User: The target is an IS110 family transposase from Pseudomonadota.

Target sequence: MQVLYPRCAGLDVHKDTIVACVRCVSAPTHQEVRSFESTTGGLLALADWLAAHACTHVAMEATGIYWKPVWHILE

Starting nanobody, numbered sequentially: QVQLQESGGGLVQAGGSLRLSCAASGRISSINLIGWYRQAPGKERELVATIVKNGNTYYADSVRGRFTIARDNAKNTVYLQMNSLNPEDTAVYYCNALKIDEEILMIYFYWGQGTQVTVSS

Folding the sequences together gives this model.
């Protein structure tokens, strides 16, 4: 059984954009979707948005090599 | 698993200074973002300052020029130097770490328990 956390998110990472979906497992379960730029400012805004939703676990989905160059902005 | 423990909070008069510490149980050099959030009663938790793995720092506009974040990899600790404090800085301050696991494409958020900062007029 996959571990399911009550407040988690999924990221779809593209070259210039990150589409984030936060999922809150409650009654009822609901989701919120928001897009961020793949820039330093956008990544900080994304991190802040995830923190405001009390996310603990975030999965990334990326085609090819885009997730690495995007997240290296923060390295 | 990363565990974070804040310290250094307390009561201080307006215009004063405090230095907060965040001790980490894991290697702090492997953490992608580490920083401070704060939450005043009845308000949402807000970003105060963050330091990225490469050493760059970022601050909320409300604290820019007054607060300084610094990382000490040898002590596995992040500090927040808070100068020129005013009553609006009163809040619980939380340490937060964001770690990326590139092998499984996961991002983990870790939170400390918080430390109270109270600034009296």
């Amino acid at each position: 059984m996959q571990v399911l956390y009550p407040r988690c998110a999924g990221l779809d990472v593209h070259k210039d954009t990150i589409v984030a979906c936060v999922r809150c497992v409650s009654a009822p379960t609901h989701q919120e979707v928001r897009s961020f730029e793949s820039t330093t400012g956008g990544l900080l805004a994304l991190a802040d948005w995830l923190a405001a939703h009390a996310c603990t676990h975030v999965a990334m989905e990326a085609t090819g090599i885009y997730w690495k160059p995007v997240w290296h902005i923060l390295e | 698993q990363v565990q974070l423990q804040e310290s250094g909070g307390g009561l201080v008069q307006a215009g004063g200074s405090l230095r907060l510490s965040c001790a980490a149980s894991g290697r702090i050099s492997s953490i992608n973002l580490i920083g401070w959030y704060r939450q005043a009663p009845g308000k949402e938790r807000e970003l105060v300052a963050t330091i990225v793995k490469n050493g760059n720092t970022y601050y909320a506009d409300s604290v820019r020029g007054r607060f300084t974040i610094a990382r000490d990899n040898a002590k596995n600790t992040v500090y927040l130097q808070m100068n020129s404090l005013n009553p609006e800085d009163t809040a619980v301050y939380y340490c937060n770490a964001l770690k990326i696991d590139e092998e499984i494409l996961m991002i983990y958020f870790y939170w400390g328990q918080g430390t109270q900062v109270t600034v009296s007029s």

All structures and outcomes here are predictions, with no measurements behind them.

What happens with methionine in place of the binder's Asn32 and tyrosine in place of Asn54?

Expert: In CDR1, Asn32 grazes target Leu74 and Glu75; in CDR2, Asn54 hydrogen-bonds to Glu75's backbone. The design ranks about level with the start, which remains the working design. Met32 packs against both residues and Tyr54 against Glu75, perhaps offsetting the lost hydrogen bond.

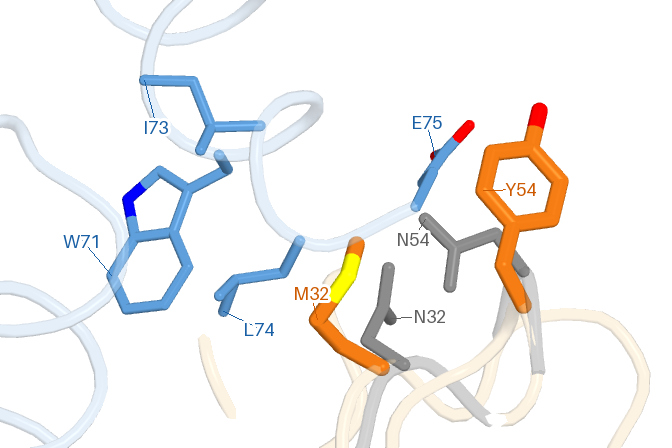
Methionine at 32 and tyrosine at 54 near Leu74 and Glu75, with old side chains gray, new ones orange and target residues blue. The close-ups each come from a single predicted structure, whose polar contacts are dashed; the discussion ignores those that don't recur across predictions.

User: And tyrosine in place of Thr50?

Expert: This CDR2 threonine only brushes target Leu44. The design ranks lower and is dropped. No reliable pose emerges; the ring may be too bulky here.

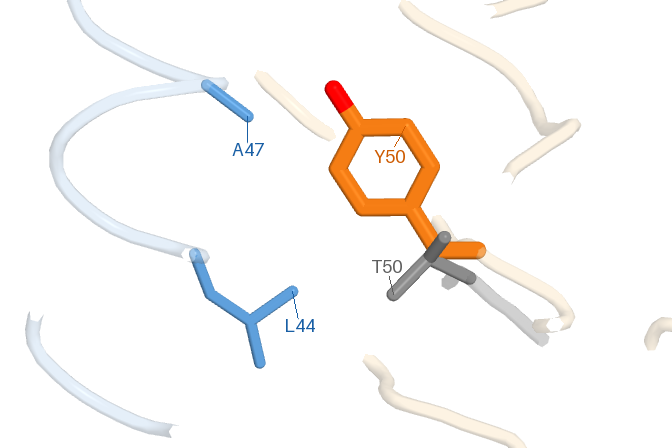
Tyrosine at 50 near target Leu44 and Ala47.

User: What about glycine in place of Asn32 and proline in place of Ile107?

Expert: Asn32 is peripheral, while Ile107 in CDR3 packs against target Val58, Met60 and Trp71 and pairs backbones with Val58. The pair ranks lower, with no dependable pose. Proline lacks an amide hydrogen and could disrupt that pairing, though glycine may contribute.

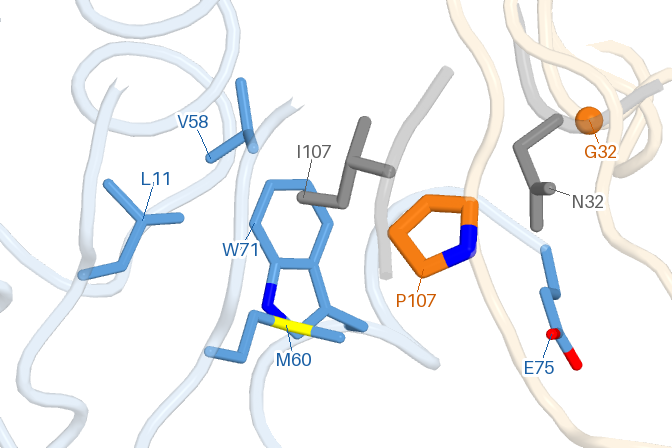
Proline at 107 and glycine at 32, overlaid on the earlier pose, with target Val58, Met60, Trp71 and Glu75.

User: Arginine in place of Tyr58?

Expert: Tyr58 in CDR2 rests against target Thr40 and Leu44. Arginine ranks far higher, giving a new working design. It keeps the Leu44 contact and forms a salt bridge with target Asp48, which binder Tyr37 now hydrogen-bonds to. Pairing with this helix's negative charge probably explains the gain.

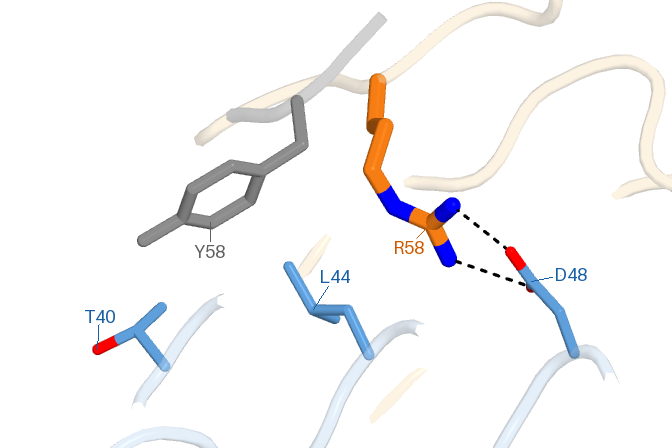
Arginine at 58 with target Thr40, Leu44 and Asp48.

User: Then serine in place of Arg58 and arginine in place of Tyr108?

Expert: Arg58 holds that salt bridge, and Tyr108 in CDR3 lies against target His57. This design falls far lower, and its pose is uncertain. Serine is too short to replace the bridge, but either mutation could do harm.

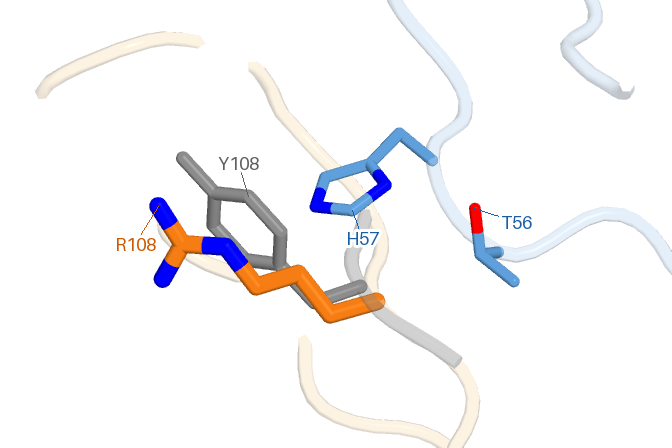
Arginine at 108 beside target Thr56 and His57.

User: How about valine in place of Ile100 and leucine in place of Phe109?

Expert: Both are in CDR3. Ile100 touches target Trp71; Phe109 packs against target Leu50, Cys55, Thr56 and Val58 and pairs backbones with Thr56. The design ranks higher, and both mutations carry forward. Val100 retains Trp71, while Leu109 retains Leu50, Thr56 and the backbone bond. Smaller hydrophobic groups may fit more easily, although the contacts show no clear cause.

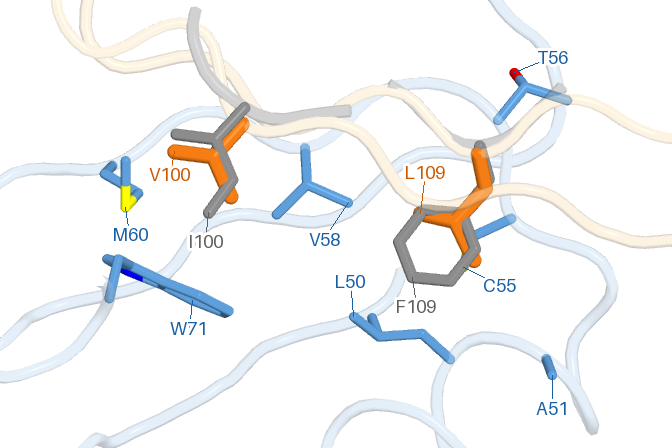
Leucine at 109 and valine at 100 with target Leu50, Thr56 and Trp71.

User: Asparagine in place of Leu109?

Expert: Leu109 sits against target Leu50 and Thr56. Asparagine ranks lower. It gains a hydrogen bond to target Cys55's backbone but loses Leu50, suggesting that hydrophobic packing is worth more here.

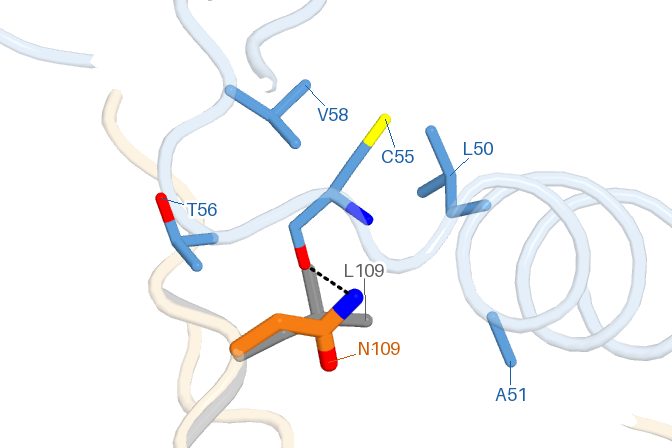
Asparagine at 109 with target Leu50, Cys55 and Thr56.

User: And glutamate in place of Leu109?

Expert: The same Leu50 and Thr56 contacts are involved. The ranking is far lower, and no trustworthy pose results. Burying a charge in this nonpolar patch is probably costly.

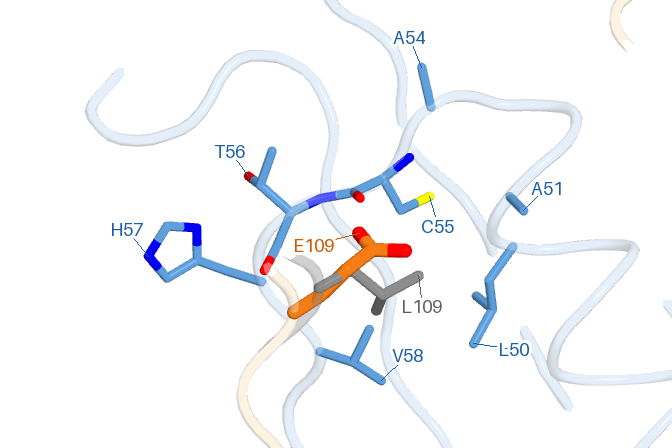
Glutamate at 109, overlaid on the earlier pose, near target Leu50 and Thr56.

User: What about phenylalanine in place of Arg58 and tyrosine in place of Glu102?

Expert: Arg58 pairs with target Asp48. Glu102 in CDR3 touches target Trp67, hydrogen-bonds to His72 and lies near the like-charged Glu75. Together the mutations rank far lower. Tyr102 packs against Trp67 and hydrogen-bonds to Glu75 and Trp71's backbone, while Phe58 touches target Thr40 and Leu44. Losing the salt bridge may outweigh those contacts.

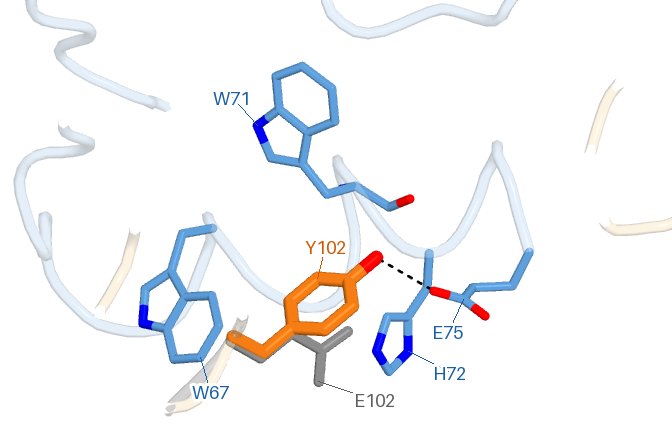
Tyrosine at 102 among target Trp67, Trp71, His72 and Glu75.

User: Aspartate in place of Leu33 and phenylalanine in place of Leu105?

Expert: Leu33 in CDR1 contacts target Leu44. Leu105 in CDR3 packs against target Met60 and Trp67 and shares a backbone hydrogen bond with Met60. The result ranks far lower. Asp33 loses Leu44, and Phe105 keeps the bond but stops packing against Met60. Either loss of hydrophobic contact could be responsible.

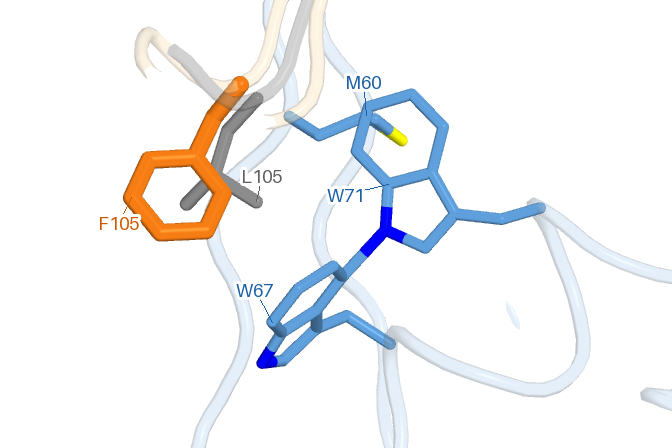
Phenylalanine at 105 with target Met60, Trp67 and Trp71.

User: Phenylalanine in place of Leu98 and proline in place of Leu105?

Expert: Leu98 in CDR3 touches target Ala47, and Leu105 has its Met60 and Trp67 contacts. Ranking higher, this becomes the working design. Phe98 reaches target Trp71 as well as Ala47. Pro105 preserves leucine's contacts, including the backbone bond, presumably through its carbonyl. Binder Glu102 also loses its close approach to target Glu75. Aromatic packing or a stiffer loop could help, but their shares are unknown.

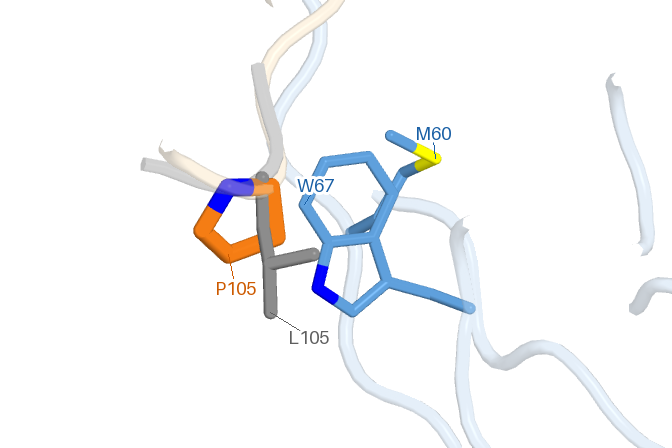
Proline at 105 against target Met60 and Trp67.

User: Next, isoleucine in place of Phe98 and phenylalanine in place of Ile107?

Expert: Phe98 spans target Ala47 and Trp71; Ile107 contacts target Val58, Met60 and Trp71. This combination ranks far lower. Ile98 scarcely reaches Ala47, and Phe107 picks up target Leu11 and Leu50. Both positions let go of Trp71, a plausible cause.

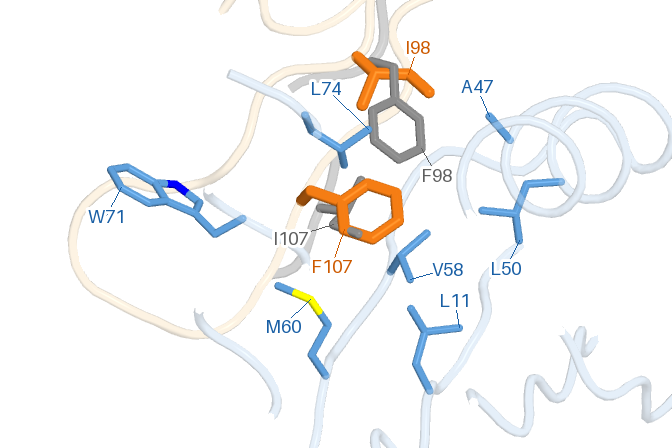
Phenylalanine at 107 and isoleucine at 98 with target Leu11, Ala47, Leu50 and Trp71.

User: Tryptophan in place of Phe98?

Expert: Phe98 touches target Ala47 and Trp71, and replacing it lowers the ranking. Trp98 keeps both and adds target Leu50, but binder Ile107 stops packing against target Val58, and Leu33 against target Leu74. The larger ring may displace its neighbours.

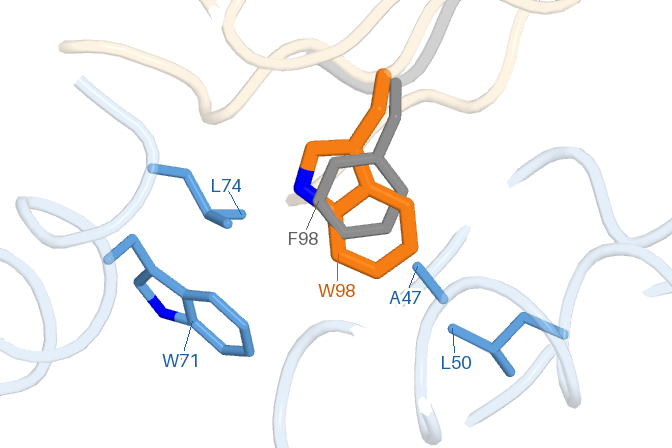
Tryptophan at 98 with target Ala47, Leu50 and Trp71.

User: Isoleucine in place of Leu33 and tryptophan in place of Arg58?

Expert: Leu33 now lies against target Leu44 and Leu74, while Arg58 engages Leu44 and Asp48. The design ranks lower. Ile33 keeps both partners, whereas Trp58 finds no lasting contact, so the missing salt bridge is the likelier cause.

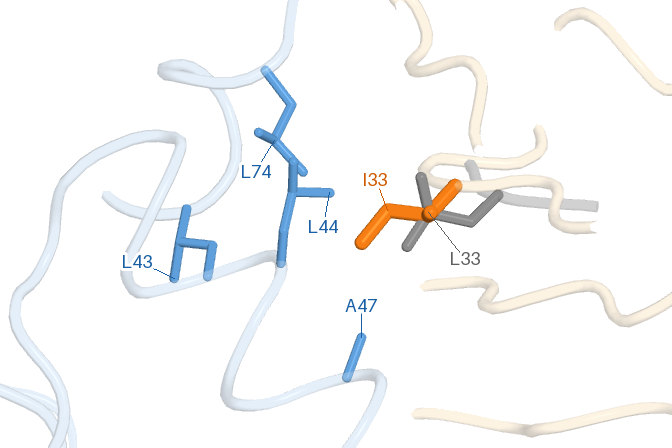
Isoleucine at 33 near target Leu44 and Leu74.

User: What of lysine in place of Pro105 and leucine in place of Ile107?

Expert: Pro105 touches target Met60 and Trp67; Ile107 touches target Val58, Met60 and Trp71. These mutations rank lower. Both backbone bonds survive, but Leu107 loses Met60, and binder Phe98 loses Trp71. Altered branching or a looser loop might be responsible.

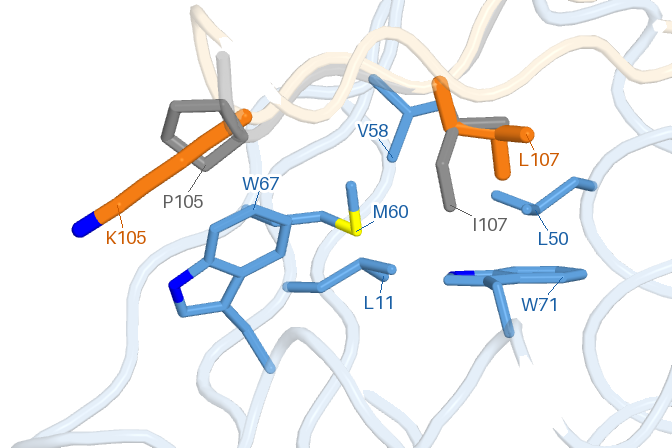
Leucine at 107 and lysine at 105 with target Val58, Met60, Trp67 and Trp71.

User: Histidine in place of Leu33 and threonine in place of Asp101?

Expert: Leu33 packs against target Leu44 and Leu74, while Asp101 in CDR3 just skims target Trp67. The design comes out far lower. His33 only grazes Leu74, and Thr101 only grazes target Trp71. A polar group probably suits those leucines poorly, though the mutation at 33 is not isolated.

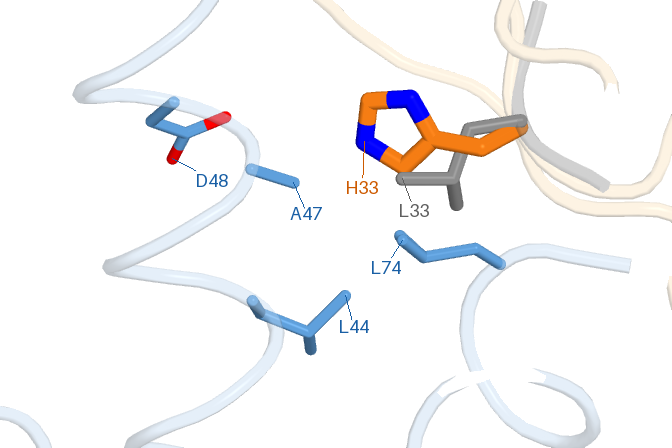
Histidine at 33 near target Leu44, Asp48 and Leu74.

User: Tyrosine in place of Arg58?

Expert: Arg58 contacts target Leu44 and Asp48. Restoring the original tyrosine ranks far lower. Leu44 packing remains, but the salt bridge disappears, as does binder Tyr37's packing against Asp48. This single mutation supports the charge pair's importance.

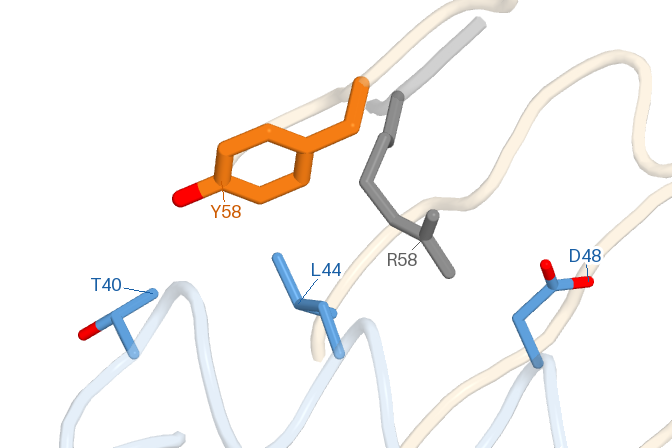
Tyrosine at 58 with target Thr40, Leu44 and Asp48.

User: And proline in place of Leu109?

Expert: Leu109 packs against target Leu50, Ala51 and Thr56 and pairs backbones with Thr56. Proline ranks far lower. It touches target Cys55 through Val58 but gives up Leu50, Ala51 and the backbone bond, probably because it is short and has no amide hydrogen.

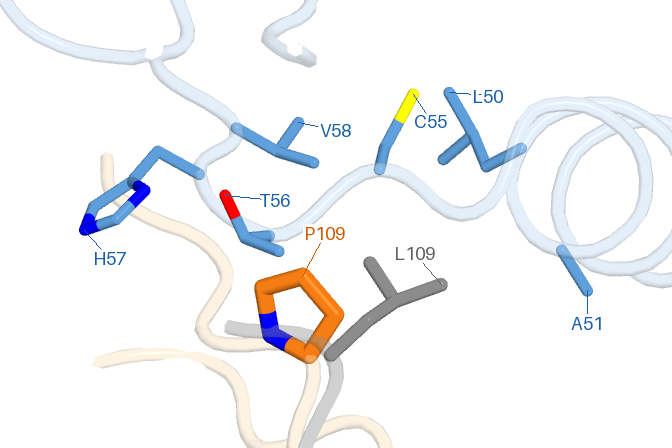
Proline at 109 with target Leu50, Cys55, Thr56 and Val58.

User: Which design is best overall?

Expert: The one carrying Arg58, Phe98, Val100, Pro105 and Leu109. It ranks far higher than the start, with a confidently predicted interface.

Final sequence: QVQLQESGGGLVQAGGSLRLSCAASGRISSINLIGWYRQAPGKERELVATIVKNGNTRYADSVRGRFTIARDNAKNTVYLQMNSLNPEDTAVYYCNAFKVDEEIPMIYLYWGQGTQVTVSS

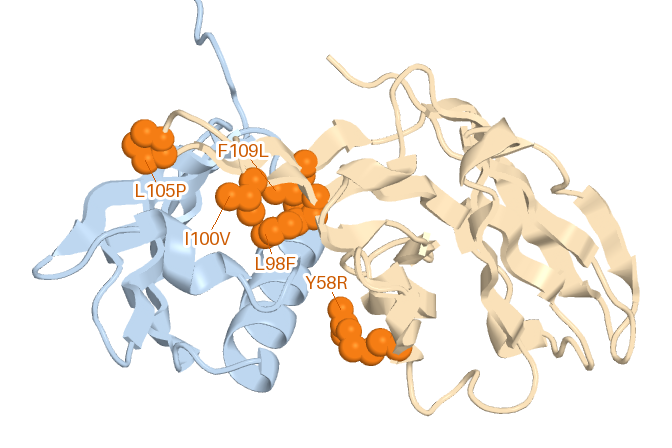
The final complex, with the target pale blue, the binder pale orange and mutated side chains as orange spheres.

User: What does this target want from a binder?

Expert: The predictions favor a CDR3 whose positions 105, 107 and 109 form backbone hydrogen bonds with target Met60, Val58 and Thr56. Proline fits at 105, isoleucine at 107 and leucine at 109. They also favor hydrophobic cover for target Trp71, from Phe98 and Val100, and an aliphatic residue at 33 against target Leu44 and Leu74. The clearest preference is arginine at 58, paired with target Asp48.

They disfavor uncharged replacements at 58, tyrosine at 50, tryptophan at 98, and polar residues or proline at 109. On evidence from paired mutations only, polar residues at 33 and replacements for Ile107 are also best avoided.